# Side-chain replacements in a minibinder against shikimate kinase

The target is shikimate kinase from Bacillota.

Target sequence: MKNKVVFIGMPGCGKSTIGRLVSEELKINFIDMDNYIENMTSKTIPELFEHGENYFRDFESLACRELAKEGKAIISSGGGVVKRKENIDILKEESFIIFIDRPLEELLGDVDISKRPLLKEGREKIIKLYEERYELYRLCADKIIRNDREIGNIVNEIKEVILDNLEMN

Starting binder sequence: GEREAQEAIVEELQAAIRERQREKGDPVKERKYVGFAKYLLNRLTAAELQELADIYREDEDQFQDYYNIVMS

Predicted complex (target, then binder):
């Protein structure tokens, strides 16, 4: 029986929003992995990225090892946590992994980008990240929950999955 | 030149971030967004930085979305 839940998924898939709501309803601690990394390093995520992506990823892996020691918790992971198999292997030891699968068209949104080159580039980055990572999220997950419905229905479904798969204490 | 424009825009964006986030009482977001603007100084053109500054002022949620994409 696992004692933690880890949400994985694309940027914008709803990991933190859903995680906080589920945490409040089940009275289980919520941990944001990026905040955890910032506290652990005393640096912001952009400050870590200034040293290169692999520098950040090393601390992300360290955070996975430290979070594996935590008791009952709901954890919202970074979108890139799946890039290293070691992160997933460590997390799966005592965590149930849920992929929050938000459809690509929903991730891209309905924003008028005709006059905003930066937002157009942002949409192109989402598409590239999706192509690179979608199958990794599916392979890493113990359960896939589609985020294509009302938030309350998604939260209720996740609560049922948690109650069925996690230690109740 | 271009570099001087980039620096001026980033400084102005950082000041706007500090003002808004301090009023909200959110020092974590202040530090995060100030650092993000600094990170982008060497990565975006002056025109792109101005667009980002405008996005911050007009739609902070869209700014956060862009942050999440770049820092993922």
């Amino acid at each position: 029986m696992k004692n933690k839940v880890v949400f994985i998924g694309m940027p914008g898939c709803g990991k933190s929003t859903i995680g906080r709501l589920v945490s409040e309803e089940l009275k289980i601690n919520f941990i944001d992995m990026d905040n955890y990394i910032e506290n652990m390093t005393s640096k912001t995520i952009p400050e870590l990225f200034e040293h290169g992506e692999n520098y950040f990823r090393d601390f992300e892996s360290l955070a996975c090892r430290e979070l594996a020691k935590e008791g009952k918790a709901i954890i919202s992971s970074g979108g890139g946590v799946v890039k290293r198999k070691e992160n997933i292997d460590i997390l799966k030891e005592e965590s149930f992994i849920i992929f929050i699968d938000r459809p690509l068209e929903e991730l891209l949104g309905d924003v008028d980008i005709s006059k905003r080159p930066l937002l157009k580039e942002g949409r192109e980055k989402i598409i590239k990240l999706y192509e690179e990572r979608y199958e990794l999220y599916r392979l890493c997950a113990d359960k896939i929950i589609r985020n294509d419905r009302e938030i309350g229905n998604i939260v209720n479904e996740i609560k049922e999955v948690i109650l069925d798969n996690l230690e109740m204490n | 030149g271009e570099r001087e424009a980039q620096e001026a825009i980033v400084e102005e964006l950082q000041a706007a971030i500090r003002e808004r986030q301090r009023e909200k009482g959110d020092p974590v977001k202040e530090r995060k967004y100030v650092g993000f603007a600094k990170y982008l100084l060497n990565r975006l053109t002056a025109a792109e930085l101005q667009e980002l500054a405008d996005i911050y002022r007009e739609d902070e949620d869209q700014f956060q979305d862009y942050y999440n994409i770049v820092m993922s």

All structures and outcomes here are computed, so each verdict reflects a prediction and not a laboratory measurement.

## Mutant 1: Q6R

Give me a call on Q6R in the starting binder: keep, cut, or indifferent?

Prediction: Indifferent; computed binding is flat. Position 6 lies in the binder's first helix, where neither glutamine nor arginine makes lasting contact with the target. The starting design remains the parent, meaning the best design so far, on which each replacement is made.

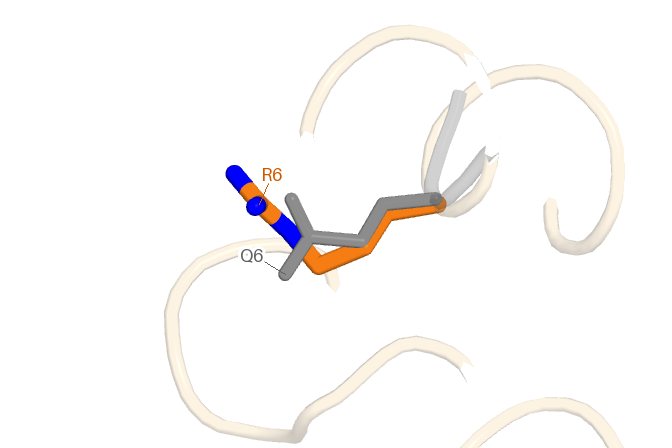
Q6R has no target residue near enough to draw; close-ups show the old side chain in gray, the new one in orange and any target residues in blue. Here and below, any dashes link polar atoms that lie close in one sampled model; the text goes by what most predictions agree on, which may be fewer bonds.

## Mutant 2: E51M

Is it true, as my colleague thinks, that the E51M mutant is predicted to bind more poorly than the parent?

Prediction: Yes, and the predicted loss is large. In helix 3, binder E51 rests against target R116, P117 and L118 and hydrogen-bonds to the L118 backbone. Methionine touches the same residues but loses the hydrogen bond, which suggests that packing alone is not enough here. E51 stays.

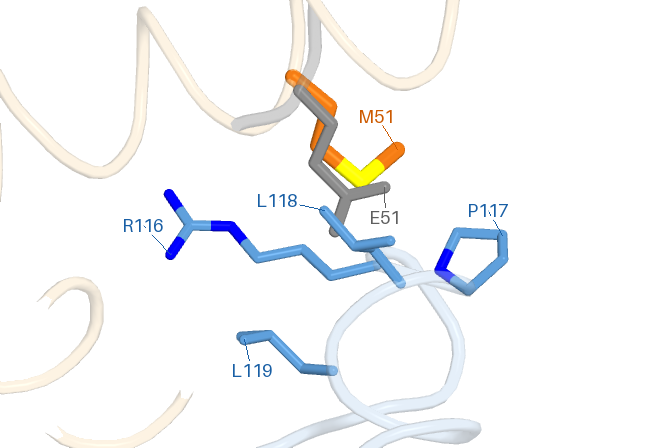
E51M is shown with target R116, P117, L118 and L119.

## Mutant 3: K38R

If the parent acquires K38R, which direction does modelled binding move?

Prediction: Probably nowhere; it stays flat. Binder K38, in helix 2, only grazes target E50, whereas arginine forms a salt bridge with target E47. The new pairing may do little more than repay the cost of shedding water, and it is not carried forward.

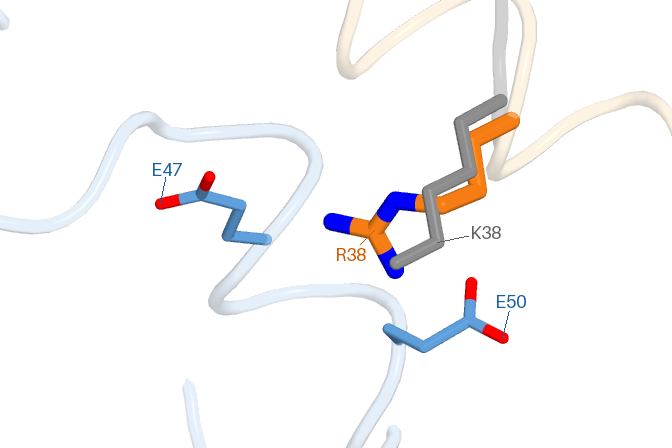
K38R is shown with target E47 and E50.

## Mutant 4: E51V

What is your call on E51V: keep, cut, or indifferent?

Prediction: Cut; predicted binding worsens sharply. The short, branched valine still touches target L118, but gives up glutamate's contacts with R116 and P117 and its hydrogen bond to the L118 backbone. Since methionine preserves the packing and also fares badly, the missing hydrogen bond is the likeliest shared cause.

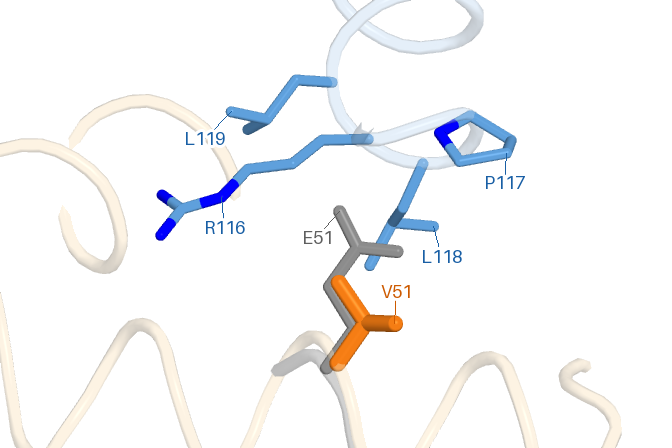
E51V appears beside target R116, P117, L118 and L119.

## Mutant 5: G1S

My colleague expects G1S to weaken binding relative to the parent. Do you agree?

Prediction: No, computed binding is comparable. The binder's first residue sits in a loop and has no stable partner on the target as either glycine or serine. The parent is unchanged.

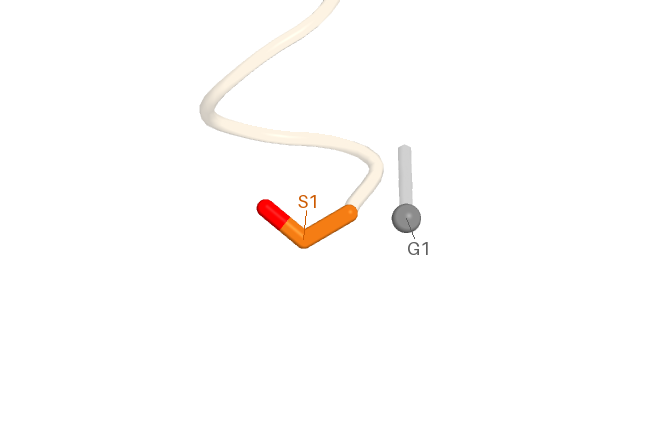
G1S is shown with no target residue close enough to draw.

## Mutant 6: K32R

Suppose the parent acquires K32R. Which way is binding expected to move?

Prediction: Upward, most likely. Binder K32, in helix 2, only brushes target E38, T44 and P46. Arginine lies against E38, forms a salt bridge with it and hydrogen-bonds to target N35. Its broad guanidinium group offers several hydrogen-bond donors, which plausibly lets it engage both residues at once.

The gain comes even though binder R31 loses its hydrogen bond to the backbone of target S42. This mutant becomes the parent.

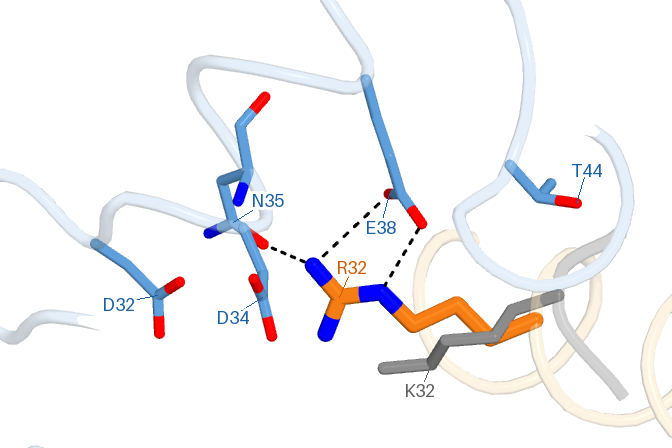
K32R is shown with target D32, D34, N35, E38 and T44.

## Mutant 7: Q62A

Keep, cut, or indifferent: where does Q62A fall?

Prediction: Indifferent; modelled binding holds level. In the parent, Q62 in helix 4 touches target V111, while alanine touches target L119 instead. One hydrophobic neighbor may simply stand in for another. Q62 is retained.

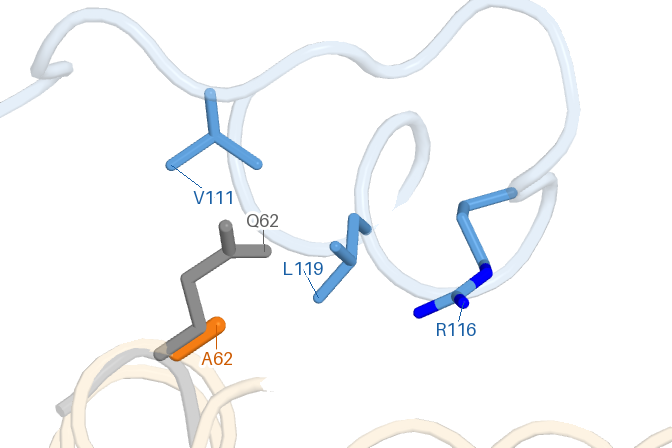
Q62A appears with target V111, R116 and L119.

## Mutant 8: Q64N

A colleague thinks Q64N lowers predicted binding. What is your opinion?

Prediction: Predicted binding is comparable to the parent's. This replacement shortens an amide side chain in helix 4, and neither version engages the target consistently. It is not adopted.

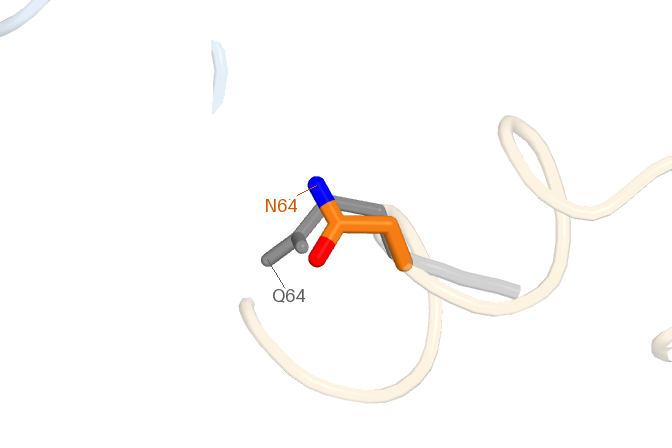
Q64N is shown without target residues, as none lies near enough.

## Mutant 9: M71F

If the parent takes on M71F, where does computed binding go?

Prediction: Probably nowhere. Near the end of helix 4, binder M71 nestles against target I45, P46 and F49, and phenylalanine meets the same residues. This hydrophobic patch seems to accept either a flexible chain or an aromatic ring. The parent keeps methionine.

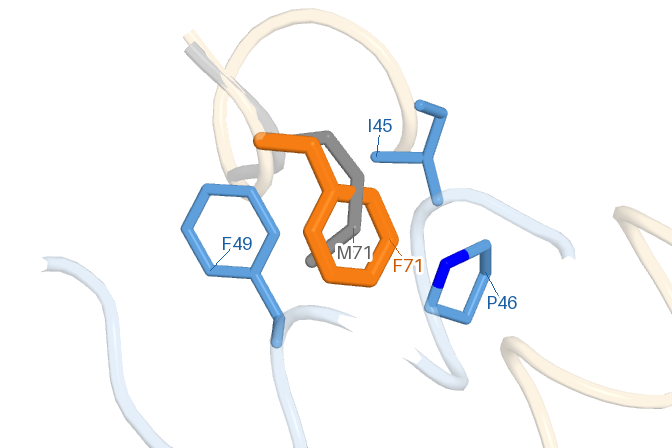
M71F is shown with target I45, P46 and F49.

## Mutant 10: R32I

Give me a call on R32I: keep, cut, or indifferent?

Prediction: Cut; predicted binding worsens. Isoleucine sits against target E38 and T44, but cannot reproduce arginine's salt bridge to E38 or hydrogen bond to N35. An added contact between binder E48 and target L118 does not make up the difference.

Arginine outperforms both lysine and isoleucine here, so well-placed polar bonds appear to matter more than charge or bulk alone. R32 stays.

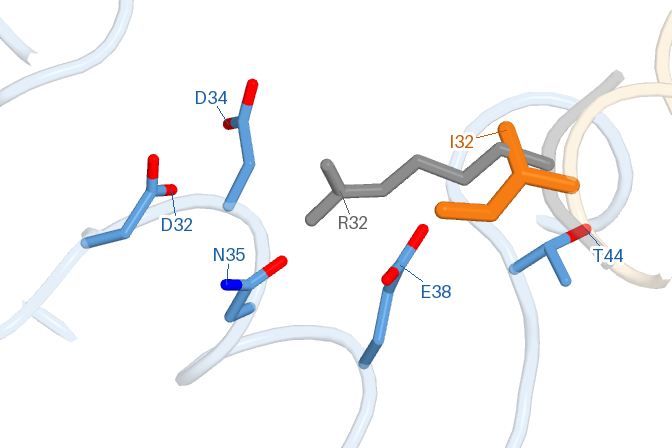
R32I appears with target D32, D34, N35, E38 and T44.

## Mutant 11: G35S

Is it true, as my colleague suspects, that G35S is expected to bind more poorly than the parent?

Prediction: No, it is predicted to bind more strongly. Binder G35, in helix 2, makes only glancing contact with target P46. Serine fits against target T44 and E47 and hydrogen-bonds to T44.

A small hydroxyl-bearing side chain seems well suited to reach this polar surface across the space that glycine leaves. G35S joins K32R in the new parent.

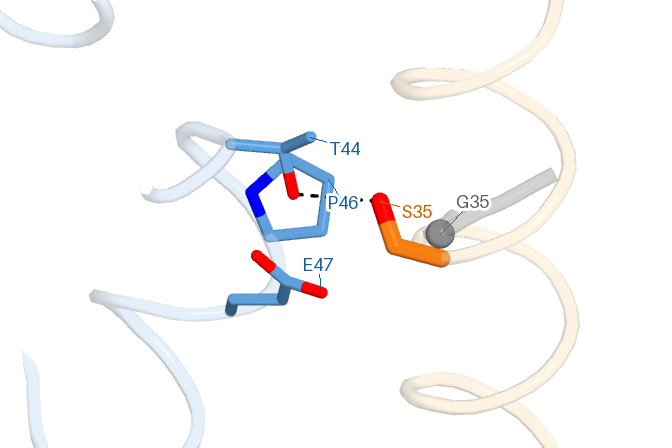
G35S is shown with target T44, P46 and E47.

## Mutant 12: R43A

Imagine that the parent acquires R43A. In which direction does predicted binding shift?

Prediction: Most likely it stays flat. Binder R43, in helix 2, forms a salt bridge with target E50, and alanine has no lasting target contact. The bridge therefore looks dispensable, much as the one added by K38R brings no clear benefit. The parent retains R43.

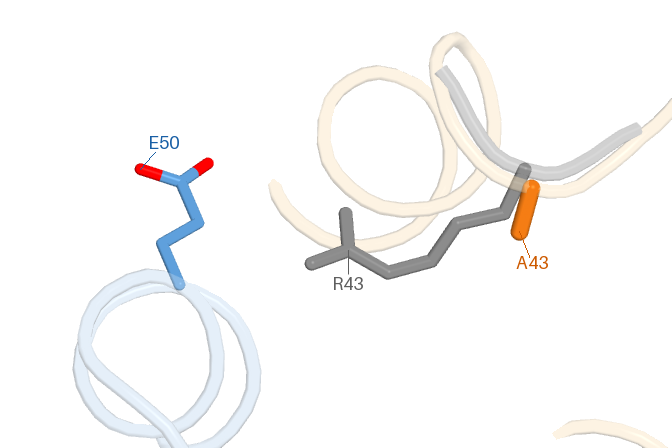
R43A appears beside target E50.

## Mutant 13: E51D

How would you call E51D: keep, cut, or indifferent?

Prediction: Indifferent; computed binding is about the same. Aspartate loses contact with target P117, still touches R116 and L118, and adds a salt bridge with R116. It also preserves the hydrogen bond to the L118 backbone.

Set beside methionine and valine, this supports the idea that the position needs a hydrogen-bond acceptor, which either carboxylate supplies. E51 remains in the parent.

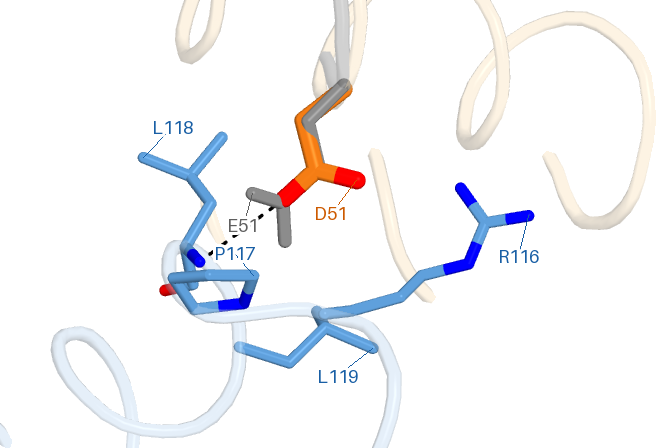
E51D is shown with target R116, P117, L118 and L119.

## Mutant 14: E51F

My colleague thinks modelled binding is poorer for E51F than for the parent. Is that so?

Prediction: Yes, modelled binding is weaker. Phenylalanine lies against target R116, L118 and L119, but lacks glutamate's P117 contact and its hydrogen bond to the L118 backbone. Binder I55 also loses contact with target R116 and L119, and binder E58 loses its salt bridge to R116, perhaps because the ring crowds them.

The missing hydrogen bond again fits the result, and the replacement is dropped. The contacts do not explain why the penalty is smaller than for methionine or valine, which are compared with an earlier parent.

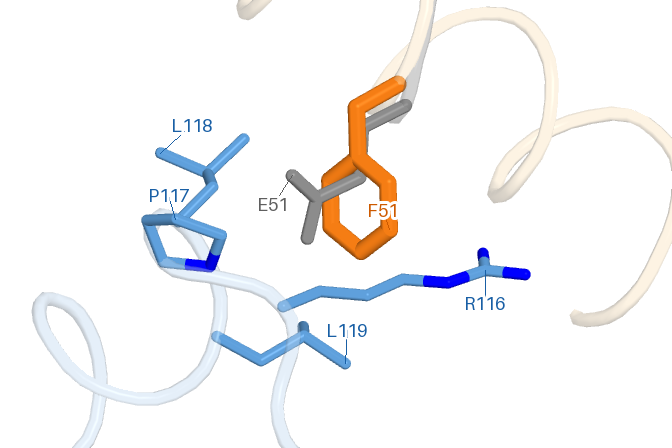
E51F appears with target R116, P117, L118 and L119.

## Mutant 15: Y67H

If the parent picks up Y67H, which way does predicted binding move?

Prediction: Probably neither up nor down. Binder Y67, in helix 4, leans on target P46, which the smaller histidine only skims. Meanwhile binder R32 trades its packing against target E38 for packing against P46, and binder S72 loses contact with target P11. These shifts may be minor or may offset each other. Y67 stays.

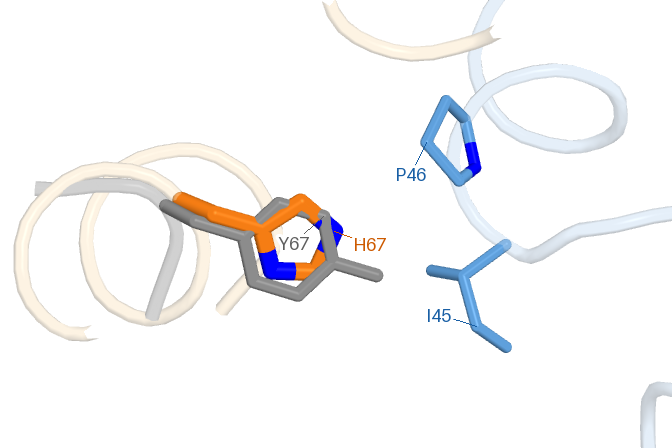
Y67H is shown with target I45 and P46.

## K32R and G35S together

The best design overall carries K32R and G35S. Its predicted binding is far better than that of the starting design, and its interface is modelled with confidence.

Final binder sequence: GEREAQEAIVEELQAAIRERQREKGDPVKERRYVSFAKYLLNRLTAAELQELADIYREDEDQFQDYYNIVMS

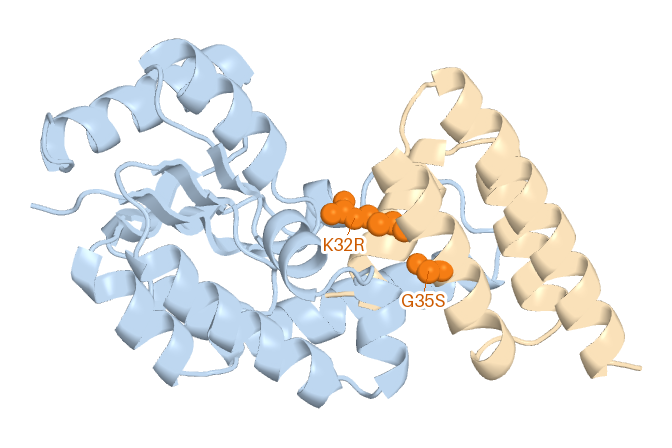
The whole final complex is shown with the target in pale blue, the binder in pale orange and the side chains introduced by K32R and G35S as orange spheres.

## What this target wants from a binder

The predictions favor polar side chains placed to meet specific partners. At binder position 51, they favor glutamate or aspartate hydrogen-bonded to the backbone of target L118. Position 32 does best with arginine, which reaches target N35 and E38, and position 35 does better with serine, bonded to target T44, than with glycine.

Two largely hydrophobic regions complete the modelled interface. Binder F36, Y39, Y67 and M71 cover the patch around target I45, P46 and F49, while binder L44, L52, I55 and Y66 gather at target L118 and L119. Phenylalanine at 71 and histidine at 67 are tolerated; the other positions in these groups are untested, so their roles rest on contacts alone.

The predictions argue against hydrophobic replacements at binder positions 51 and 32, even ones that still pack against the target. They show no clear benefit from the replacements away from the interface at 1, 6 and 64, and little effect from trimming position 62, adding a salt bridge at 38 or removing one at 43.